Side-chain edits in a minibinder against a VapC family ribonuclease

The site on this target, a VapC toxin family PIN domain ribonuclease from Azospirillaceae, posed a mixed chemical problem. A binder had to cover aromatic side chains, meet exposed backbone groups, and accommodate basic and acidic residues lying close together on a largely helical surface.

Target sequence: MAIPGYIADTNIVSNPTAGSSPVAEWLQRYAGLVYLSAITVAEMRRGLALLEQTAARDKDPRVRARNLDRLAFKTAWYRELTDSFADRILPIDVAVADKWAEISVRFPSLRDGDKVIAATALVKGYAVATRNLGDFRALGVLLVNPFDPDSWDDDYSRDPILRLL

Starting binder, an 81-residue minibinder with two helices at the interface: SDDEEERLREIREQLERIRRLRERAREIERRIEERRAEAEDADEEDLEEDDRFIKEMESKVEFLLSIAESLLREVEALARR

The predicted pose of the binder on its target:
Amino acid sequence: MAIPGYIADTNIVSNPTAGSSPVAEWLQRYAGLVYLSAITVAEMRRGLALLEQTAARDKDPRVRARNLDRLAFKTAWYRELTDSFADRILPIDVAVADKWAEISVRFPSLRDGDKVIAATALVKGYAVATRNLGDFRALGVLLVNPFDPDSWDDDYSRDPILRLL
Amino acid sequence: SDDEEERLREIREQLERIRRLRERAREIERRIEERRAEAEDADEEDLEEDDRFIKEMESKVEFLLSIAESLLREVEALARR
Repeated sequence: MAIPGYIADTNIVSNPTAGSSPVAEWLQRYAGLVYLSAITVAEMRRGLALLEQTAARDKDPRVRARNLDRLAFKTAWYRELTDSFADRILPIDVAVADKWAEISVRFPSLRDGDKVIAATALVKGYAVATRNLGDFRALGVLLVNPFDPDSWDDDYSRDPILRLL
Repeated sequence: SDDEEERLREIREQLERIRRLRERAREIERRIEERRAEAEDADEEDLEEDDRFIKEMESKVEFLLSIAESLLREVEALARR
């Protein structure tokens, strides 16, 4: 009954909260079971491309310089994240694509990113780690909110370190 | 033995991952310090934007260090075997 893995939605990895947040504690407990969908990689890369367009168009040199600095930082973060999770980025394979298609017909108004994350979670039997539980609730996927400790898996027997003891 | 060799290899790999995560966190911390020094001369509107960016950078430092801490706990457990 323990959750074998968590797919972090894009918000969890692109803008995590500062040190007073329970998210850091959640990561300390569960980081070894955290995976990313390939769609999260695509969404982060798309955000970089959009920021590049904004920087190129802004005529105020101070704003342009600030945006270029933000772009450099976000590009470095993107690379760090994809390097750190290289063996834990889950593909959009045929099984995921089939599930994604089913979800798309039933829930046409949901974001494609959320649909792919939910499809991947359903195929793998993993939970989705998200702050926005409502975005996923109708899809029948297991959910955890790292911002709300009451929602966490309390079974420490699934902690890889504790299980090794 | 093969099990001991695999355990030692895993420990070495995880220690290298921890080192890289901490190095990246220090790089971001240096960038935060640079941004704060620049903000001493900024007007009020620039200060709000700088504060948001600094908070974003701080959040990423915490993310990296939290993962590094998780990996360190795993290494310590492997080393006790």

All structures and effects on binding were computed, and none was tested experimentally. Each trial made one edit to the template, meaning the best design up to that point.

The first trial, E62Y in the binder's second helix, gave a predicted loss of binding relative to the starting template. Binder Glu62 had rested against target Ala24, and the tyrosine kept that contact while also reaching target Gly19. Elsewhere, however, binder Lys60 lost its hydrogen bond to the backbone of target Ser14, binder Phe63 left target Pro16, and binder Asp43 lost its salt bridge to target Arg62. Making room for the ring may have shifted the binder.

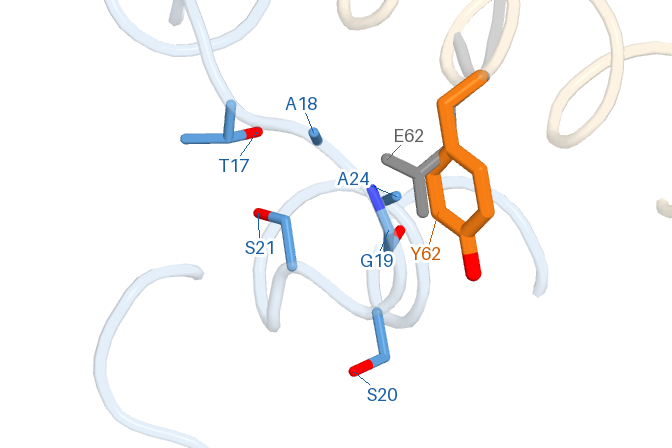
E62Y is shown near target Thr17, Gly19 and Ala24, with the old side chain in gray, the new one in orange and target residues in blue. Only one of the repeated predictions is pictured each time, with dashes for its possible hydrogen bonds; the discussion ignores those that don't recur across predictions.

For the binder carrying E62A, modeled association was disfavored relative to the template. Alanine gave up the contact with target Ala24 and only grazed Gly19, while binder Ser59 and Ser70 lost hydrogen bonds to the target backbone at Thr17 and Gln28. Since both a larger and a smaller residue fared worse, glutamate's combination of reach and polarity probably suited this position.

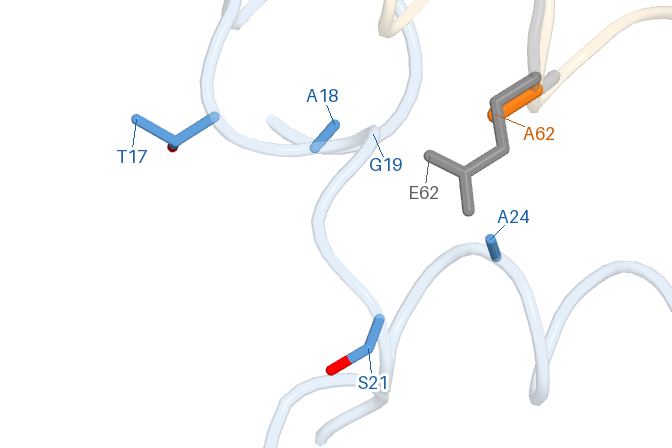
E62A is shown with target Thr17, Gly19 and Ala24.

K60R, in the middle of the second helix, was predicted to disfavor binding strongly. Binder Lys60 had lain against target Phe73 and Trp77 while donating a hydrogen bond to the backbone of target Ser14. Arginine preserved these interactions but brought its positive charge close to target Lys74. Repulsion, perhaps compounded by a poorer fit of the broad guanidinium group, was a plausible cause.

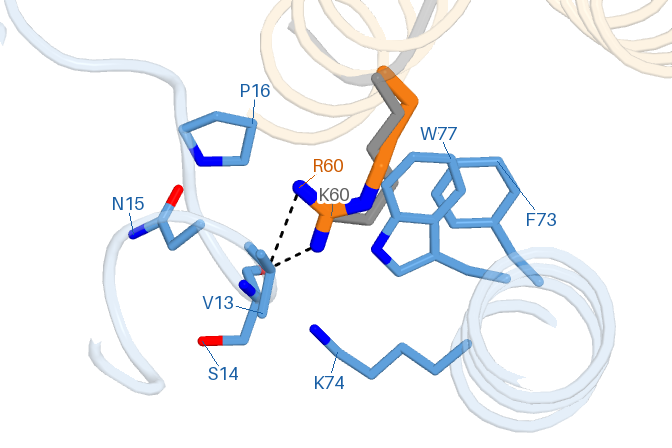
K60R is shown with target Ser14, Phe73, Lys74 and Trp77.

When introduced farther along the same helix, S70N improved predicted binding. Binder Ser70 had contacted target Gln28 and hydrogen-bonded to its backbone. Asparagine retained both interactions, added hydrogen bonds to the target backbone at Arg29 and Gly32, and met target Ala31. Its longer amide side chain appeared well suited to the end of a target helix, where backbone carbonyls tend to be available. Binder Arg73 also gained a hydrogen bond to target Gln28, and binder Asp50 a salt bridge to target Arg66, although binder Asp43, Glu49 and Phe63 lost contacts with target Arg62, Arg66 and Pro16, respectively. The S70N design became the template.

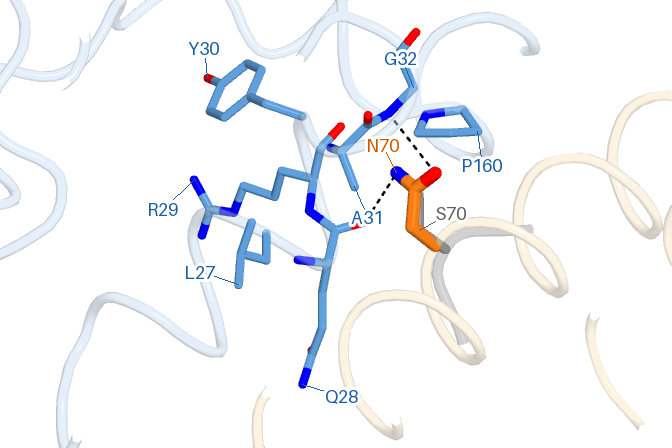
S70N is shown with target Gln28, Arg29, Ala31 and Gly32.

For this new template, E13R in the first helix was computed to be binding-neutral. Neither glutamate nor arginine made a lasting contact with the target, which probably explained why the charge reversal was tolerated.

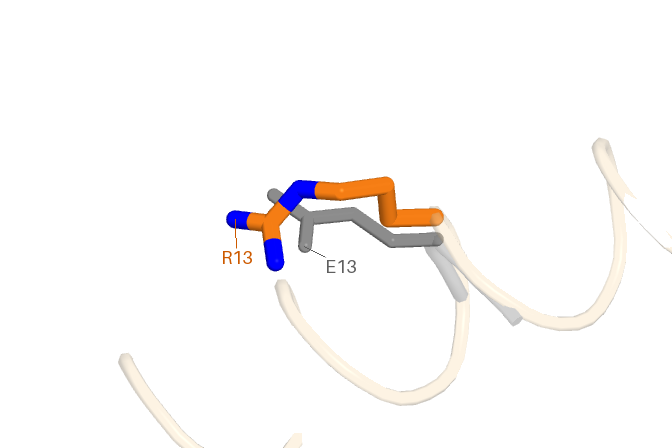
E13R is shown with no target residue close enough to be drawn.

The predicted outcome for K55R, compared with the template, was a wash. Both side chains merely brushed target Pro16 from the second helix, and the edit conserved the positive charge at this marginal position.

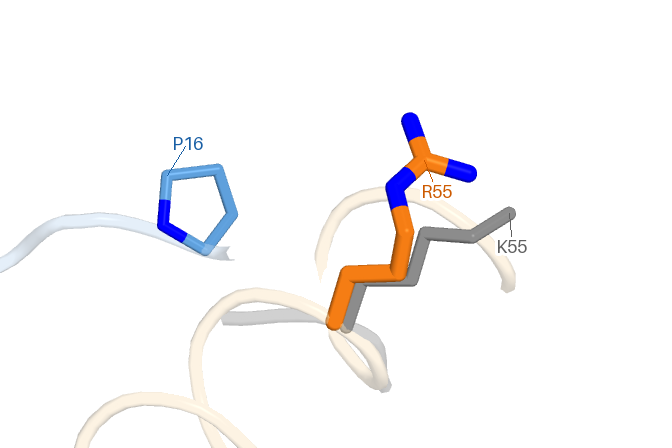
K55R is shown beside target Pro16.

With E56D at the next position, modeled association was on par with the template. Binder Glu56 had formed a salt bridge with target Lys74, whereas the shorter aspartate made only glancing contact with that lysine and with target Ser14, Pro16 and Phe73. The ion pair apparently contributed little net stability.

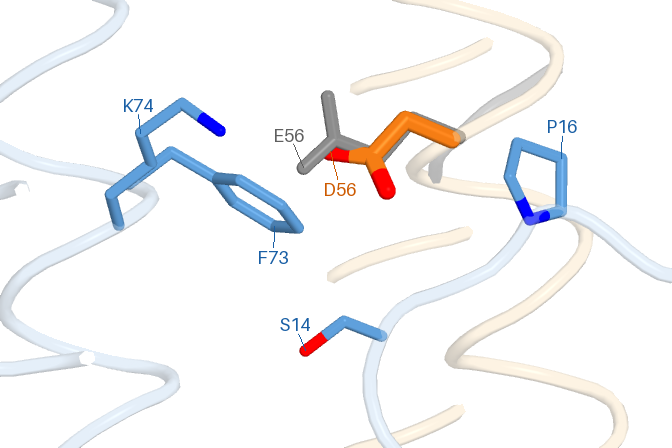
E56D is shown with target Ser14, Pro16, Phe73 and Lys74.

R35L, late in the first helix, favored binding in the prediction. Binder Arg35 had formed a salt bridge with target Asp69 but also sat near the like charge of target Arg66. Leucine removed both the attraction and the repulsion, scarcely reaching Asp69. Binder Asp50 switched its salt bridge from target Arg66 to Arg70, the backbone of binder Glu49 gained a hydrogen bond to that same Arg70, and binder Arg20 paired with target Glu80. Removing a positive charge beside the target's basic patch may have let the surrounding polar groups settle more favorably. R35L was carried forward with S70N as the template.

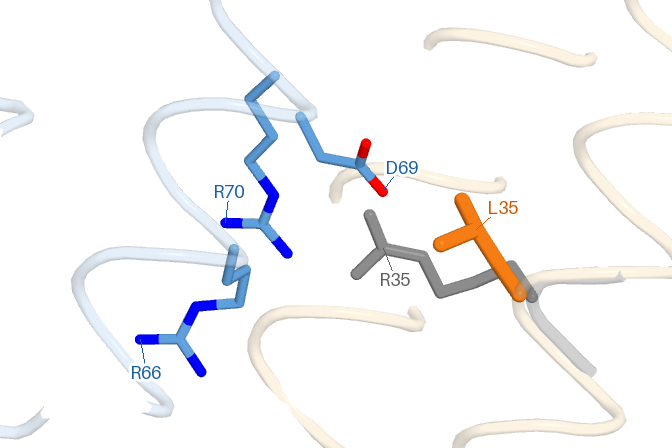
R35L is shown with target Arg66, Asp69 and Arg70.

When introduced into the first helix, R24Y had no appreciable effect on predicted binding. Binder Arg24 had lain along target Glu80 and formed a salt bridge with it. Tyrosine still touched Glu80 and added contact with target Trp77, including a hydrogen bond to its backbone, while binder Leu64 lost contact with target Glu80. The gains and losses seemed to cancel, and the edit was not retained.

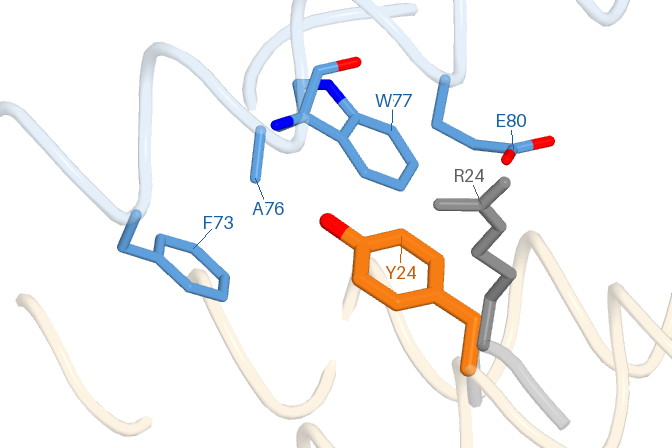
R24Y is shown with target Phe73, Ala76, Trp77 and Glu80.

F53V, in the second helix, hindered modeled binding. The ring of binder Phe53 had rested against target Arg70 and Phe73, but valine held no persistent contact. The interactions of binder Glu49 and Asp50 with target Arg70 also disappeared. The ring therefore seemed both to cover target surface and to help position that arginine for its polar partners.

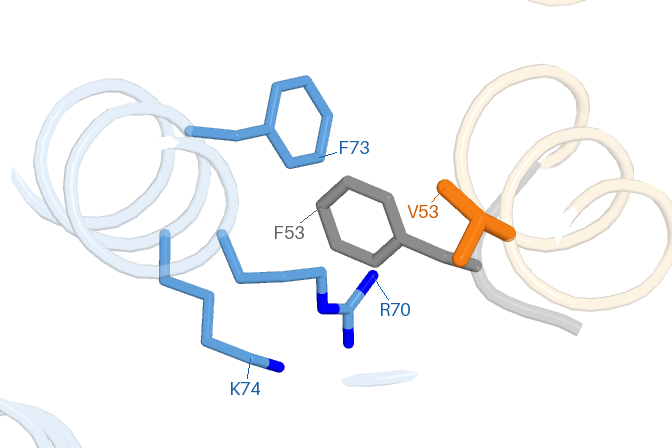
F53V is shown with target Arg70, Phe73 and Lys74.

Against the template, the computed outcome for K60Y was a large loss. Tyrosine stayed against target Phe73 and Trp77 but lacked the lysine's hydrogen bond to the backbone of target Ser14. Binder Ser59 and Phe63 lost contacts with the target loop at Ala18 and Pro16, and binder Glu49 lost its backbone hydrogen bond to target Arg70. Together with K60R, this suggested that the site needed a slender chain with a compact donor at its tip, and that contact with the aromatic residues was insufficient.

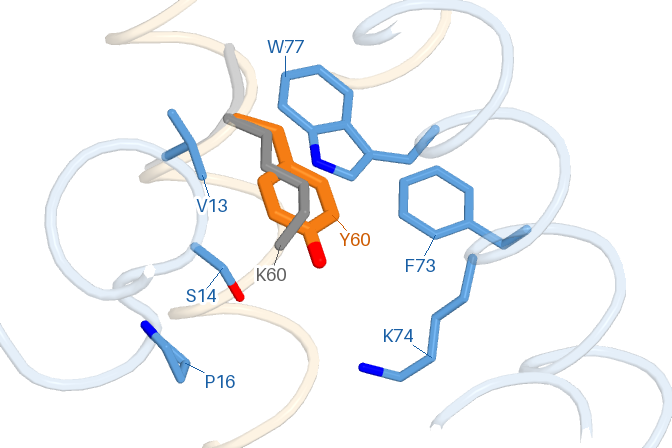
K60Y is shown with target Ser14, Pro16, Phe73 and Trp77.

The binder carrying L47R was expected to associate about as well as the template. Neither residue engaged the target steadily from this position early in the second helix. The salt bridge between binder Arg20 and target Glu80 was lost without evident cost.

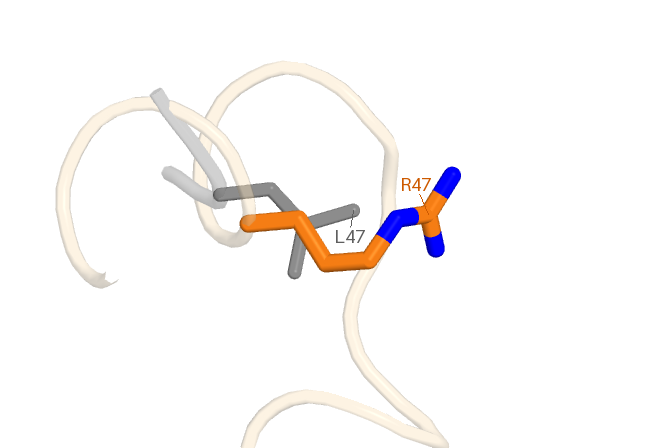
L47R is shown with no target residue near enough to appear.

S66A, in the second helix, had a neutral influence on predicted binding. In the template, binder Ser66 sat against target Ala24 and Leu27 and hydrogen-bonded to the Ala24 backbone. Alanine kept the packing without the hydrogen bond, and binder Arg73 gained a salt bridge to target Asp159 and contacts with target Pro160 and Ile161. The hydroxyl appeared dispensable, although those new contacts may have offset its removal. The template kept serine.

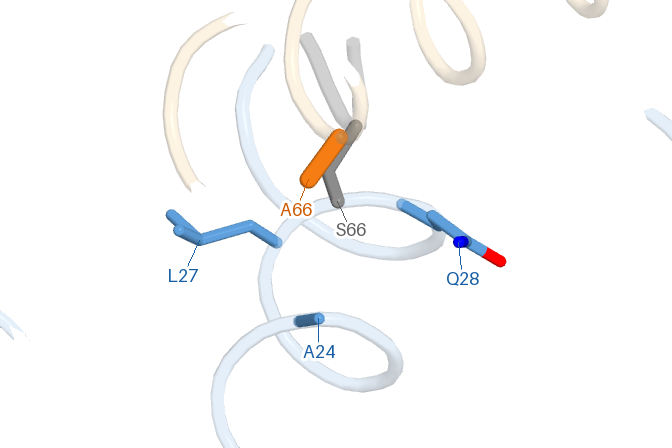
S66A is shown with target Ala24, Leu27 and Gln28.

Introducing R73N late in the second helix left computed binding essentially unchanged. Binder Arg73 had lain against target Gln28 and hydrogen-bonded to its side chain and backbone, whereas asparagine hardly reached it. Such bonds from a flexible side chain at the interface edge may be worth little in competition with water.

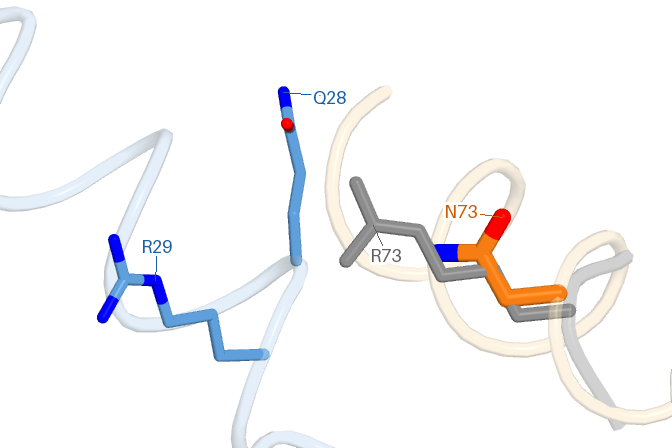
R73N is shown with target Gln28 and Arg29.

E69L, one helical turn earlier, was binding-neutral in the model. Leucine leaned on target Gln28 as binder Glu69 had, suggesting that this contact did not depend on a negative charge.

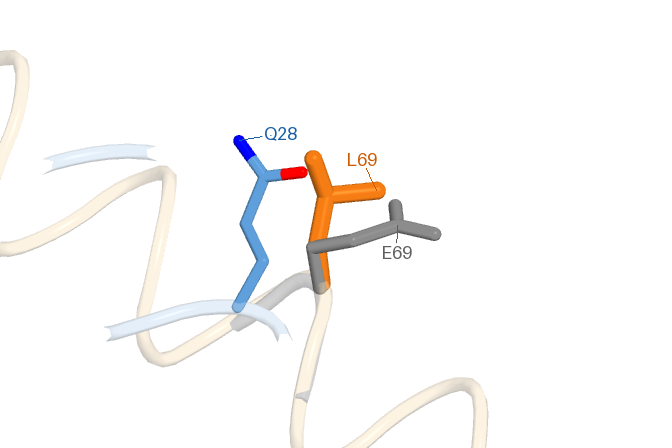
E69L is shown beside target Gln28.

For E49D, the predicted result was neither a gain nor a loss against the template. Aspartate kept the hydrogen bond from the binder backbone to target Arg70 and added salt bridges to target Arg66 and Arg70. Farther along the second helix, binder Glu56 lost its pairing with target Lys74, and binder Ser59 its hydrogen bond to the backbone of target Ala18. These losses may have balanced the closer charge match, and the edit was not retained.

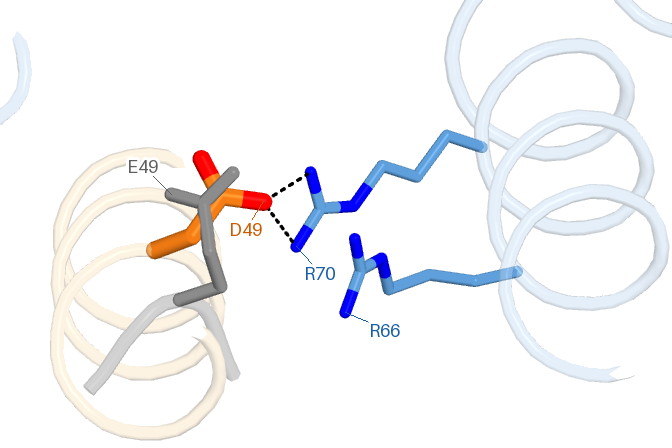
E49D is shown with target Arg66 and Arg70.

With R31L in the first helix, modeled association was level with the template. Binder Arg31 had formed a salt bridge with target Asp69, which leucine replaced with only a faint contact to target Phe73. Unlike R35L, this edit relieved no evident repulsion, which may explain why the same substitution brought no gain here.

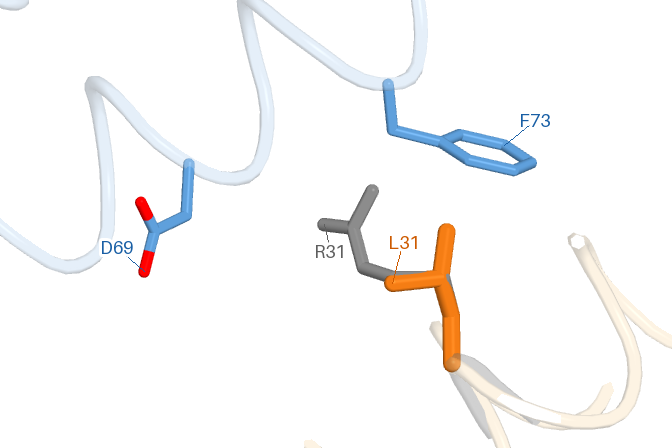
R31L is shown with target Asp69 and Phe73.

S66Y strongly disfavored predicted binding. Tyrosine touched target Ala24 and Gln28 but lost the serine's contact with target Leu27 and its hydrogen bond to the Ala24 backbone. Binder Glu69 separated from target Gln28, and binder Asn70 lost both its hydrogen bond to the Gln28 backbone and its contact with target Ala31. Because alanine had been tolerated, bulk was the likely cause, with the ring wedging apart closely apposed helices.

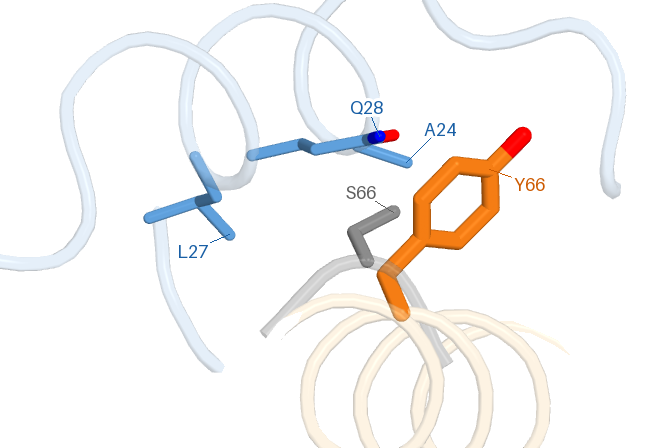
S66Y is shown with target Ala24, Leu27 and Gln28.

The best design overall was R35L/S70N. It was predicted to bind far better than the starting binder, and its interface was modeled with confidence.

Final sequence: SDDEEERLREIREQLERIRRLRERAREIERRIEELRAEAEDADEEDLEEDDRFIKEMESKVEFLLSIAENLLREVEALARR

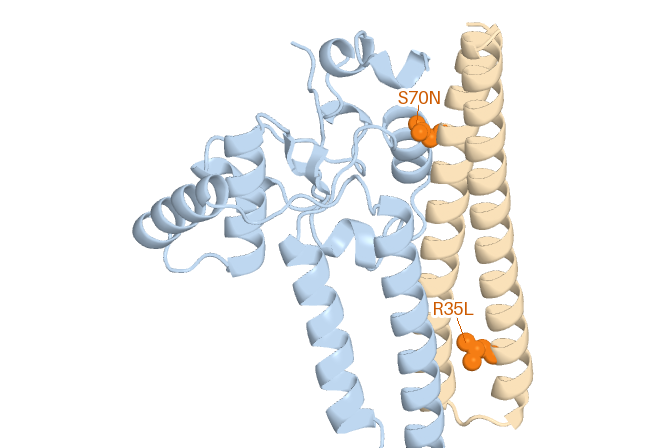
The whole final complex is shown with the target in pale blue, the binder in pale orange and the side chains changed by R35L/S70N as orange spheres.

Overall, the predictions favored a binder whose second helix carried most of the interface. The preferred binder residues were a large aromatic at position 53 against target Arg70 and Phe73, lysine at 60 reaching past target Phe73 and Trp77 to the Ser14 backbone, and glutamate at 62 beside target Thr17 and Ala24. They also included a small residue at 66 and asparagine at 70 to engage the target backbone at Gln28 and Gly32. Binder Ile28, Met57, Phe63, Leu64 and Ile67 covered the target's aromatic surface, but they were never edited, so their importance was inferred from contacts alone.

Near target Arg66, the predictions favored uncharged leucine over arginine at binder position 35, while individual salt bridges from binder positions 24, 31 and 56 could be given up with little change. They disfavored bulk at binder position 66, arginine or tyrosine at 60, alanine or tyrosine at 62, shrinking the ring at 53 to valine, and positive charge placed close to the target's basic side chains.